# Editing an antibody Fv against a nuclease domain protein

The target is the Phage-Barnase-EndoU-ColicinE5/D-RelE like nuclease 3 domain-containing protein from Bacteria candidate phyla.

Target sequence: MVLTMDVQIDIKEVTIEFNEEKNLLLKETRKISFDEIIEAIDKNQILDDIEHRDKKRYLQQKILVVRVKNYVYAILYVRDKKRGVIFLKTIYPSRVLTKKYIK

Starting Fv, with each chain numbered sequentially: VH: QVQLVQSGAEVKKPGASVKVSCKASGYTFTNHNMNWMRQAPGQGLEWMGWIRANNGRTKYADKFQGRVTFTLDTSISTAYMELSRLRSDDTAVYYCAREDEEYGYVPAYWGQGTLVTVSS VL: DVVMTQSPLSLPVTLGQPASISCRSSQSVVSQIGKDRLHWYLQKPGQSPQLLIYKASNRASGVPDRFSGSGSGTDFTLKISRVEAEDVGVYYCMQDRHNPYTFGQGTKLEIK

Co-folded model of the target and the binder:
Amino acid sequence: MVLTMDVQIDIKEVTIEFNEEKNLLLKETRKISFDEIIEAIDKNQILDDIEHRDKKRYLQQKILVVRVKNYVYAILYVRDKKRGVIFLKTIYPSRVLTKKYIK
Amino acid sequence: QVQLVQSGAEVKKPGASVKVSCKASGYTFTNHNMNWMRQAPGQGLEWMGWIRANNGRTKYADKFQGRVTFTLDTSISTAYMELSRLRSDDTAVYYCAREDEEYGYVPAYWGQGTLVTVSS
Amino acid sequence: DVVMTQSPLSLPVTLGQPASISCRSSQSVVSQIGKDRLHWYLQKPGQSPQLLIYKASNRASGVPDRFSGSGSGTDFTLKISRVEAEDVGVYYCMQDRHNPYTFGQGTKLEIK
């Protein structure tokens, strides 16, 4: 059993932003959009919230692990504490995480 | 297709507990959240909370926090709702309902309901 | 809690005539992606609720096209273009934008 004990984001209390051109690119190239991710987050599909492993290169960047239908995605994001905003940078489909969480 | 079959009606005294089961079929049980609702006689619907079938994480409506527990037995594709310290105003039909992701995670498939009567 | 207010609470209708049910929420039910998180259910006598309309205006699979939903933000309407005998029951609106999820009081549709 995988426990997600420490989800630090209360999505209903923060504003989520993203780059629209990136969103279109993701739809075309990875068949997933930030809109789909945000809906899944709002409907309690966050599985984990982890630190980026390369902290020197990706300072303050974190990864949300989110289930969308029958697949699991890793979402790179940053927090803008001054504006109370979470900015989604990109979405990675993950076969490894999908095998971990979906049977 | 998707089917949710709930346990039979129960009669309880105030102060007791009740545990309602919801057996799922026609889909992969661990892939979908289960919601619980209730409906007092002649009244409207009230949301009690949800449970994630893949990890057991729960959300309870504040009104029920401390008295309700959702659990799972994934080996038999069954969700459970237990309500403790029953009062007469807990008399209701209790429903499980599975979300449908294609509708944007709306509770779409409902069990037949379980009448719980609390009387002295 | 978000209060969902339905009008009318009782709706007698002549077979073949249109029906309209209003639902108003005390707060906006629009999600961050701009979708109205407002849904309509029908509970026929002695049955469990069944989903009719999701996200304000989308019919669930198998729902006849005489059912339509409209509205946005806080004001929503369910319409039945020609009421049939099988449409008898209690109609509920529901929002799942805010915790707790909340339902309207219900509108009982009956044939005159």

All structures and binding effects described here come from prediction rather than measurement.

## Round 1: heavy Y105R + light D96N

The starting design is the first baseline. Heavy Tyr105 in CDR-H3 rests against target Glu39, Ala40, Lys43 and Gln45, while light Asp96 in CDR-L3 forms a salt bridge with that lysine. After Y105R + D96N, the binder is predicted to hold the target far more loosely than the baseline does.

No reliable pose emerges. Adding a cation and removing an anion near target Lys43 probably creates repulsion, though neither edit can be blamed alone. Both are dropped.

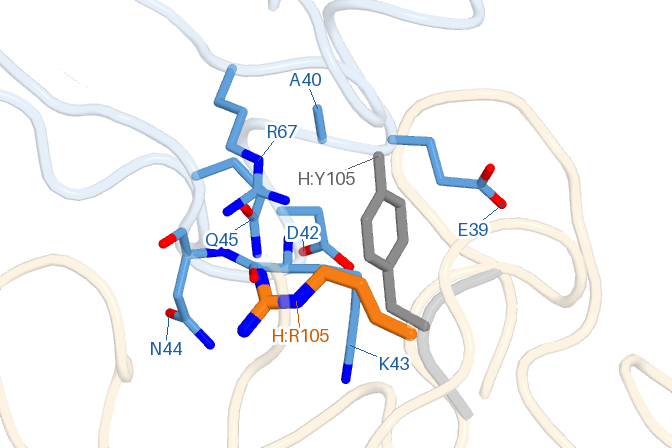
Heavy Y105R is overlaid on the baseline pose, with the old side chain gray, the new one orange and target residues including Glu39, Lys43 and Gln45 blue. Throughout, dashed lines are the polar contacts of just the one model drawn; only those that persist from model to model count as bonds in the text.

## Round 2: light K55T

Light Lys55 in CDR-L2 forms a salt bridge with target Glu39. The predicted outcome of K55T is no real change in binding.

Threonine makes no lasting contact, but light Lys35 takes over the bridge, which may compensate. The baseline stays.

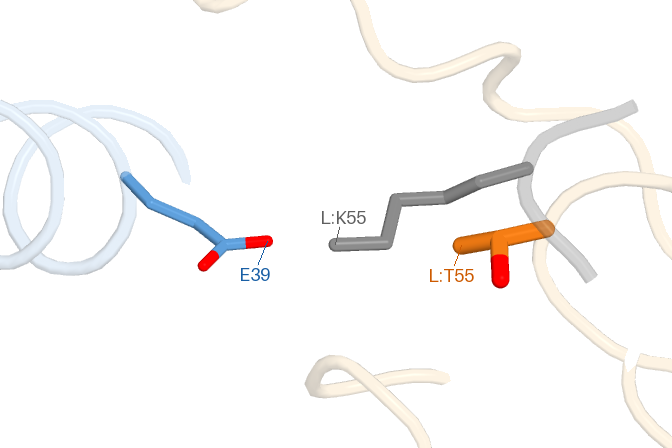
Light K55T is shown with target Glu39.

## Round 3: heavy R52N

Heavy Arg52 in CDR-H2 hydrogen-bonds to the backbone of target Asn44. Once R52N is introduced, the modelled interaction strengthens.

Asparagine keeps that bond. Heavy Asn33 now bonds to the backbone of target Lys43, heavy Asn54 meets target Leu47, and heavy Thr28 meets target Lys103, although heavy Asn31 loses its packing against target Arg67. A shorter side chain plausibly lets the neighbouring loops settle closer. R52N joins the baseline.

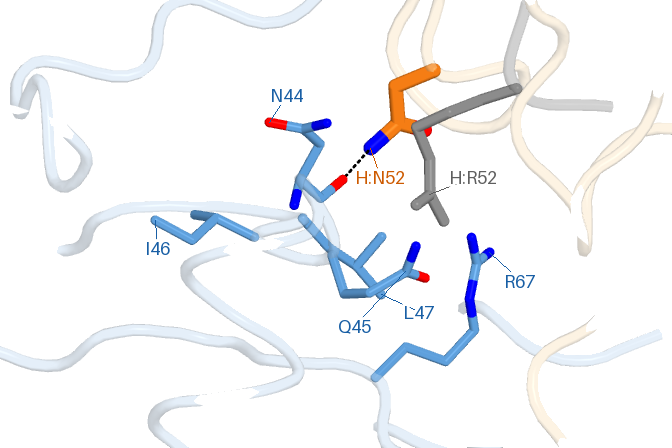
Heavy R52N is shown with target Asn44, Leu47 and Arg67.

## Round 4: light I33T + R37L

In CDR-L1, light Ile33 lies against target helix residues Asp35, Ile38 and Glu39. Light Arg37 pairs with target Glu39 and touches the like-charged target Lys43. After I33T + R37L, the binder is expected to hold on more loosely than the baseline.

Threonine stays on the helix and hydrogen-bonds to target Glu39, but leucine only grazes target Asp42 and Lys43. Heavy Tyr105 also loses target Glu39, and light Tyr101 its bond to target Lys43. The lost salt bridge may outweigh any relief of repulsion, but the two effects cannot be separated. Neither edit is kept.

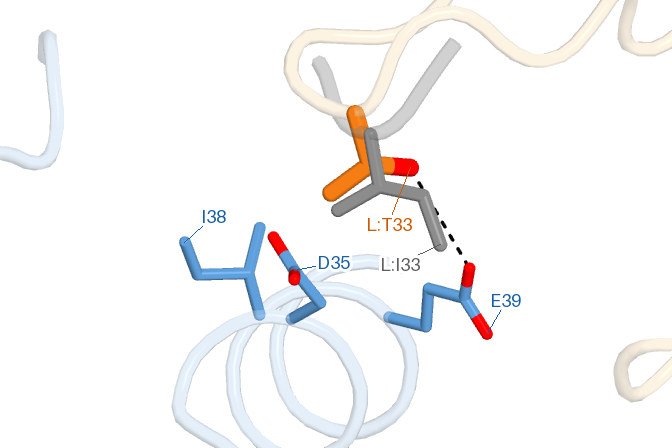
Light I33T is shown with target Asp35, Ile38 and Glu39.

## Round 5: light I33F

Light Ile33, on the same helical patch, now changes alone. The computed outcome of I33F is a loss of binding.

The ring touches target Phe18 and Ile38 but leaves target Asp35 and Glu39, suggesting that it fits the helix less well. Isoleucine stays.

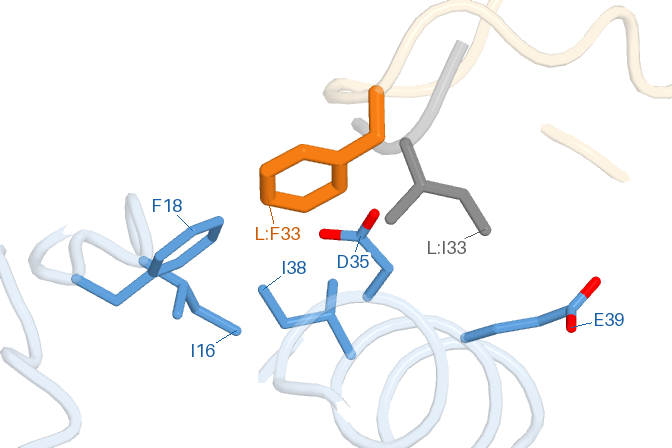
Light I33F is shown with target Phe18, Asp35, Ile38 and Glu39.

## Round 6: heavy N54F

Heavy Asn54 in CDR-H2 touches target Leu47 and bonds to the backbone of target Tyr101. Once N54F is introduced, the predicted interaction remains about as strong.

Phenylalanine lies against both residues, so nonpolar contact may offset the lost hydrogen bond. The baseline is unchanged.

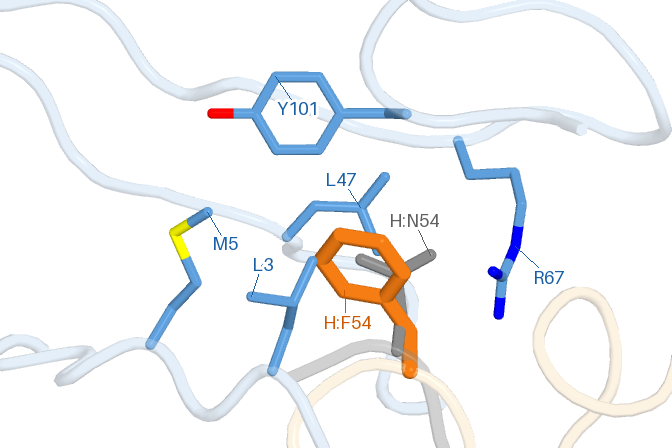
Heavy N54F is shown with target Leu47 and Tyr101.

## Round 7: heavy E99R

Heavy Glu99 in CDR-H3 only brushes target Lys43 and Gln45. After E99R, the binder is predicted to hold on far more loosely than the baseline.

The complex cannot be placed reliably, so contacts offer no explanation. A bulky cation may repel target Lys43 or distort CDR-H3. Glutamate stays.

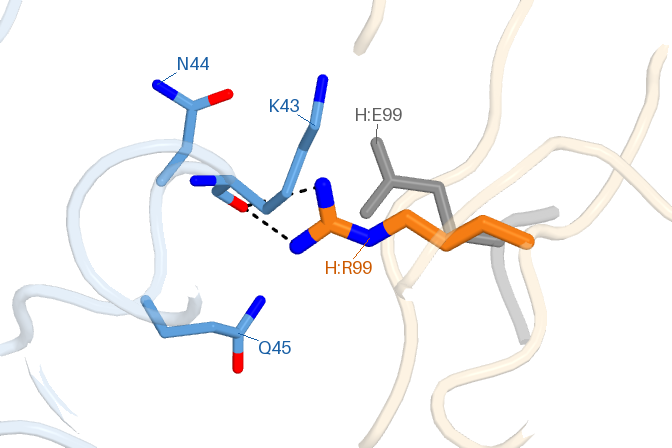
Heavy E99R is shown with target Lys43, Asn44 and Gln45.

## Round 8: heavy N33F

Heavy Asn33 in CDR-H1 bonds to the target backbone at Lys43 and Asn44. The modelled outcome of N33F is no real change in binding.

The ring rests on target Asn44, and heavy Asn52 and Asn55 lose their bonds to the target backbone. Light Gln32 gains contacts with target Ile38 and Asp42, perhaps balancing the losses. The edit is set aside.

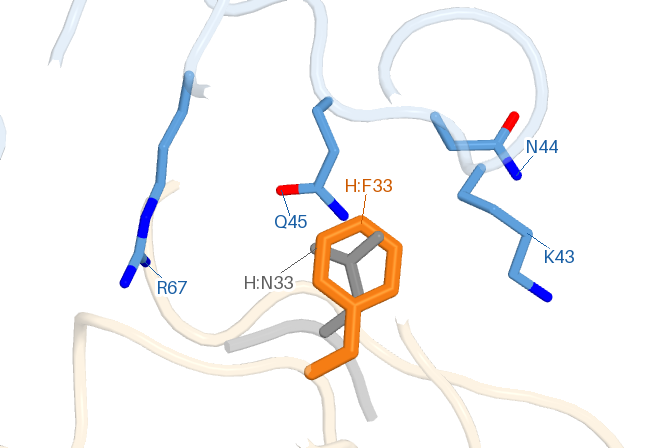
Heavy N33F is shown with target Lys43 and Asn44.

## Round 9: heavy N55V

Heavy Asn55 in CDR-H2 touches target Met5 and bonds to the target backbone at Thr4 and Ile46. Once N55V is introduced, the computed interaction strengthens.

Valine instead settles against target Leu47, while heavy Arg57 takes up the bond to target Ile46. The likely benefit is a hydrophobic contact gained while that backbone stays satisfied. N55V joins the baseline.

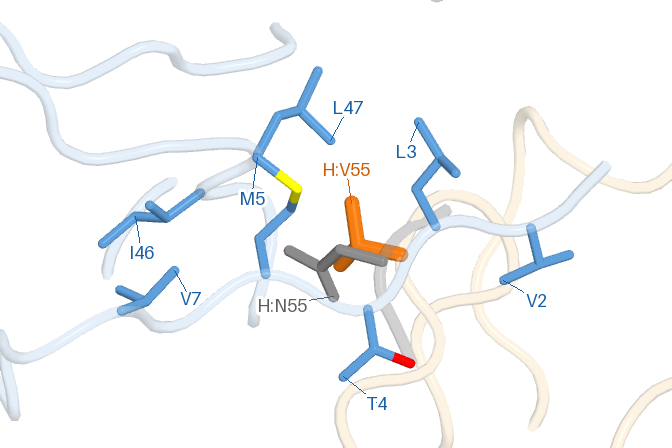
Heavy N55V is shown with target Thr4, Met5, Ile46 and Leu47.

## Round 10: heavy V55N + light I33T

Heavy Val55 contacts target Leu47, and light Ile33 covers target Asp35, Ile38 and Glu39. After V55N + I33T, the binder's predicted hold is looser than the baseline's.

Asparagine only skims target Ile46 and Leu47, and threonine loses target Glu39. Round 9 suggests that the reversal contributes, while the cost of I33T alone remains unknown. Both are dropped.

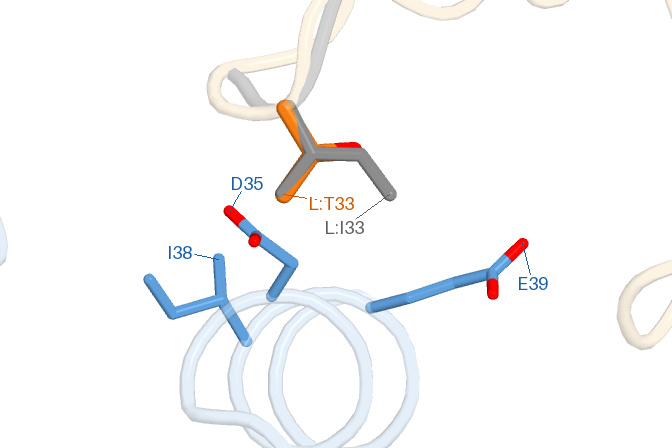
Light I33T is shown beside target Asp35, Ile38 and Glu39.

## Round 11: heavy G104K + light D96R

Heavy Gly104 in CDR-H3 lightly touches target Glu39 and Lys43, and light Asp96 holds that lysine by a salt bridge and a backbone hydrogen bond. The predicted outcome of G104K + D96R is a large loss of binding.

No dependable pose results. As in rounds 1 and 7, positive charge near target Lys43 is a plausible cause, although replacing glycine could also crowd the loop. The baseline stays.

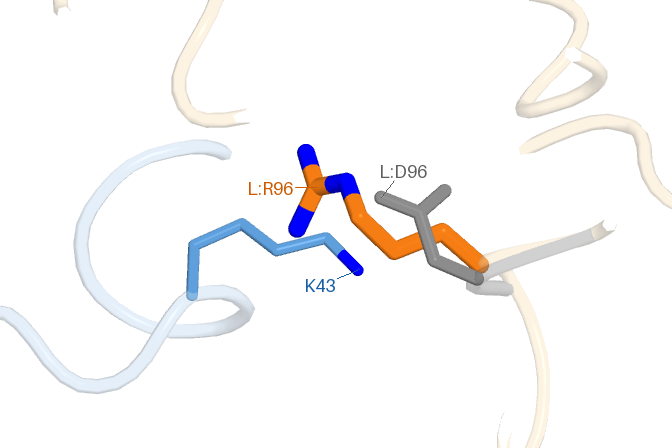
Light D96R is overlaid on the baseline pose beside target Lys43.

## Round 12: heavy R57L

Heavy Arg57 in CDR-H2 touches target Val7 and bonds to target Asn44 and the backbone of target Ile46. Once R57L is introduced, the modelled interaction persists at similar strength.

Leucine merely grazes target Val7. New bonds from light Gln32 to target Asp42 and from light Tyr101 to target Asn44 may compensate. The edit is not kept.

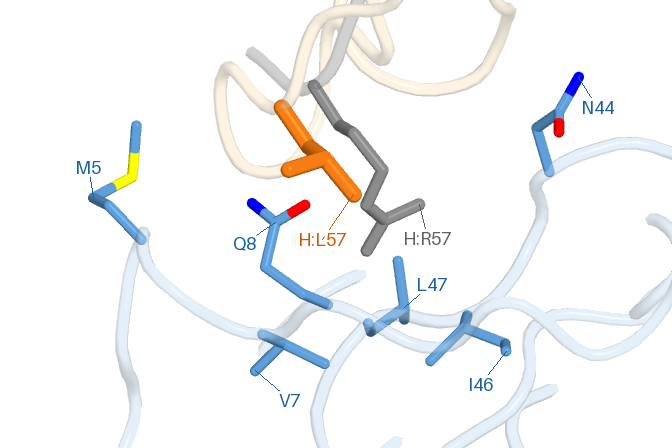
Heavy R57L is shown with target Val7, Asn44 and Ile46.

## Round 13: light Q32R + N99D

Light Gln32 in CDR-L1 bonds to the backbone of target Ile16 and touches target Ile38. Light Asn99 in CDR-L3 lies against target Lys12. After Q32R + N99D, the binder is predicted to hold on more tightly than the baseline.

Arginine bonds to the target backbone at Ile11 and Val14, lies along target Lys12 and Ile16, and forms a salt bridge with target Asp42. Aspartate pairs with target Lys12. Matching charges probably explains the gain, though neither edit can take sole credit. Both join the baseline.

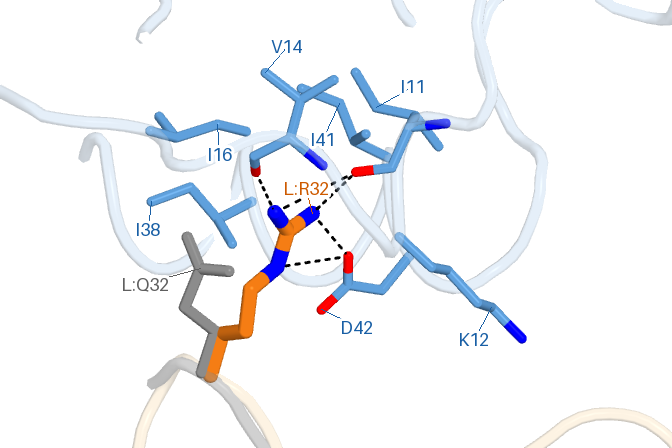
Light Q32R is shown with target Ile11, Lys12, Val14, Ile16 and Asp42.

## Round 14: heavy N52S

Heavy Asn52 bonds to the backbone of target Asn44. The computed outcome of N52S is no real change in binding.

Serine has no persistent target contact, which suggests that round 3 owed more to removing arginine than to asparagine's hydrogen bond. Asparagine stays.

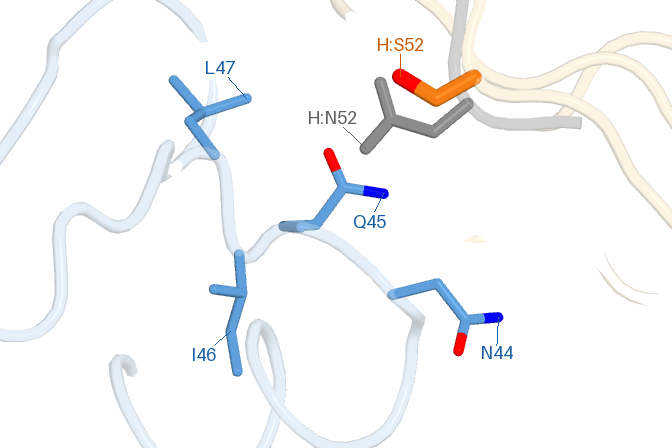
Heavy N52S is shown with target Asn44 through Leu47.

## Round 15: heavy R57F

In this baseline, heavy Arg57 bonds to the backbone of target Ile46. Once R57F is introduced, the predicted interaction is essentially unaltered in strength.

The ring meets target Leu47, and light Tyr101 again bonds to target Asn44. Together with round 12, this suggests a tolerant position. The baseline stays.

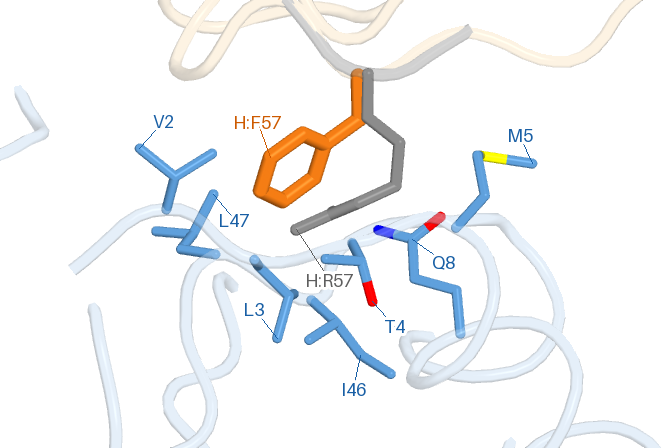
Heavy R57F is shown with target Ile46 and Leu47.

## Round 16: heavy T30S

Heavy Thr30 in CDR-H1 bonds through its backbone to target Arg67. After T30S, the binder is expected to hold on about as tightly as the baseline.

Serine only brushes target Arg67 and Lys103, so that bond probably contributes little. The edit is set aside.

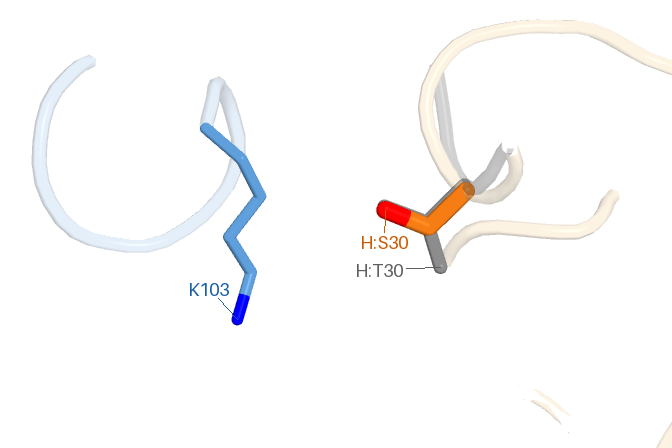
Heavy T30S is shown with target Lys103.

## Round 17: heavy N33W + light R32H

Heavy Asn33 bonds to the target backbone at Lys43 and Asn44, while light Arg32 links target Asp42 with the stretch from Ile11 to Ile16. The predicted outcome of N33W + R32H is a loss of binding.

Tryptophan covers target Lys43 and Asn44, keeping only the bond to the former. Histidine trades the salt bridge with target Asp42 for a hydrogen bond and loses target Ile11 and Lys12. Since heavy position 33 tolerates phenylalanine, the shorter, mostly neutral histidine is a reasonable suspect, but tryptophan's bulk may also matter. Neither edit is kept.

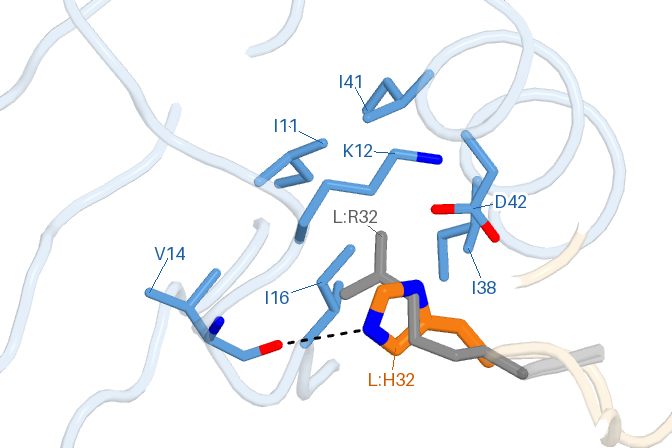
Light R32H is shown with target Ile11, Val14, Ile16, Ile38 and Asp42.

## Heavy R52N + N55V and light Q32R + N99D

The best design overall is the baseline set in round 13, which is predicted to bind far better than the start and has a confidently modelled interface.

Final sequence: VH: QVQLVQSGAEVKKPGASVKVSCKASGYTFTNHNMNWMRQAPGQGLEWMGWINANVGRTKYADKFQGRVTFTLDTSISTAYMELSRLRSDDTAVYYCAREDEEYGYVPAYWGQGTLVTVSS VL: DVVMTQSPLSLPVTLGQPASISCRSSQSVVSRIGKDRLHWYLQKPGQSPQLLIYKASNRASGVPDRFSGSGSGTDFTLKISRVEAEDVGVYYCMQDRHDPYTFGQGTKLEIK

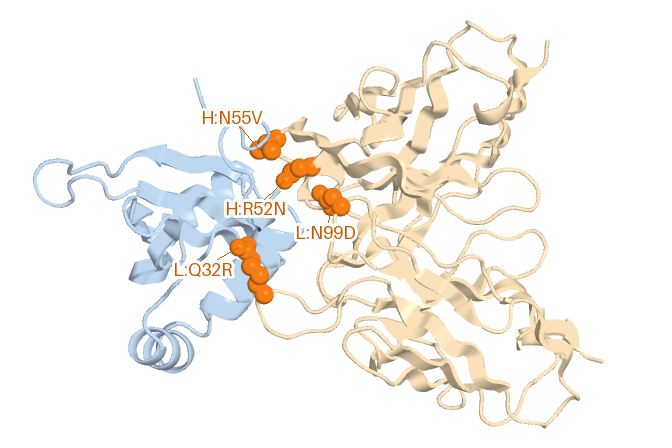
The final complex is shown with the target pale blue, the binder pale orange and the side chains that differ from the start as orange spheres.

## What this target wants from a binder

The predictions favor preserving the cluster around target Glu39 and Lys43: aromatic heavy Tyr105, acidic heavy Glu99 and light Asp96, and basic light Arg37. Of these, only heavy Glu99 is tested alone. Beside them, they favor a branched aliphatic residue at light 33 against the target helix, and the combination of light Arg32 and Asp99 facing target Asp42 and Lys12.

In CDR-H2, the predictions favor a small polar residue at heavy 52 and a compact hydrophobic one at heavy 55, against target Leu47. Heavy 30, 33, 54 and 57 and light 55 accept the single edits tried without clear gain or loss.

The predictions argue against phenylalanine at light 33 and, above all, against extra positive charge near target Lys43, a feature shared by every variant with a large computed loss.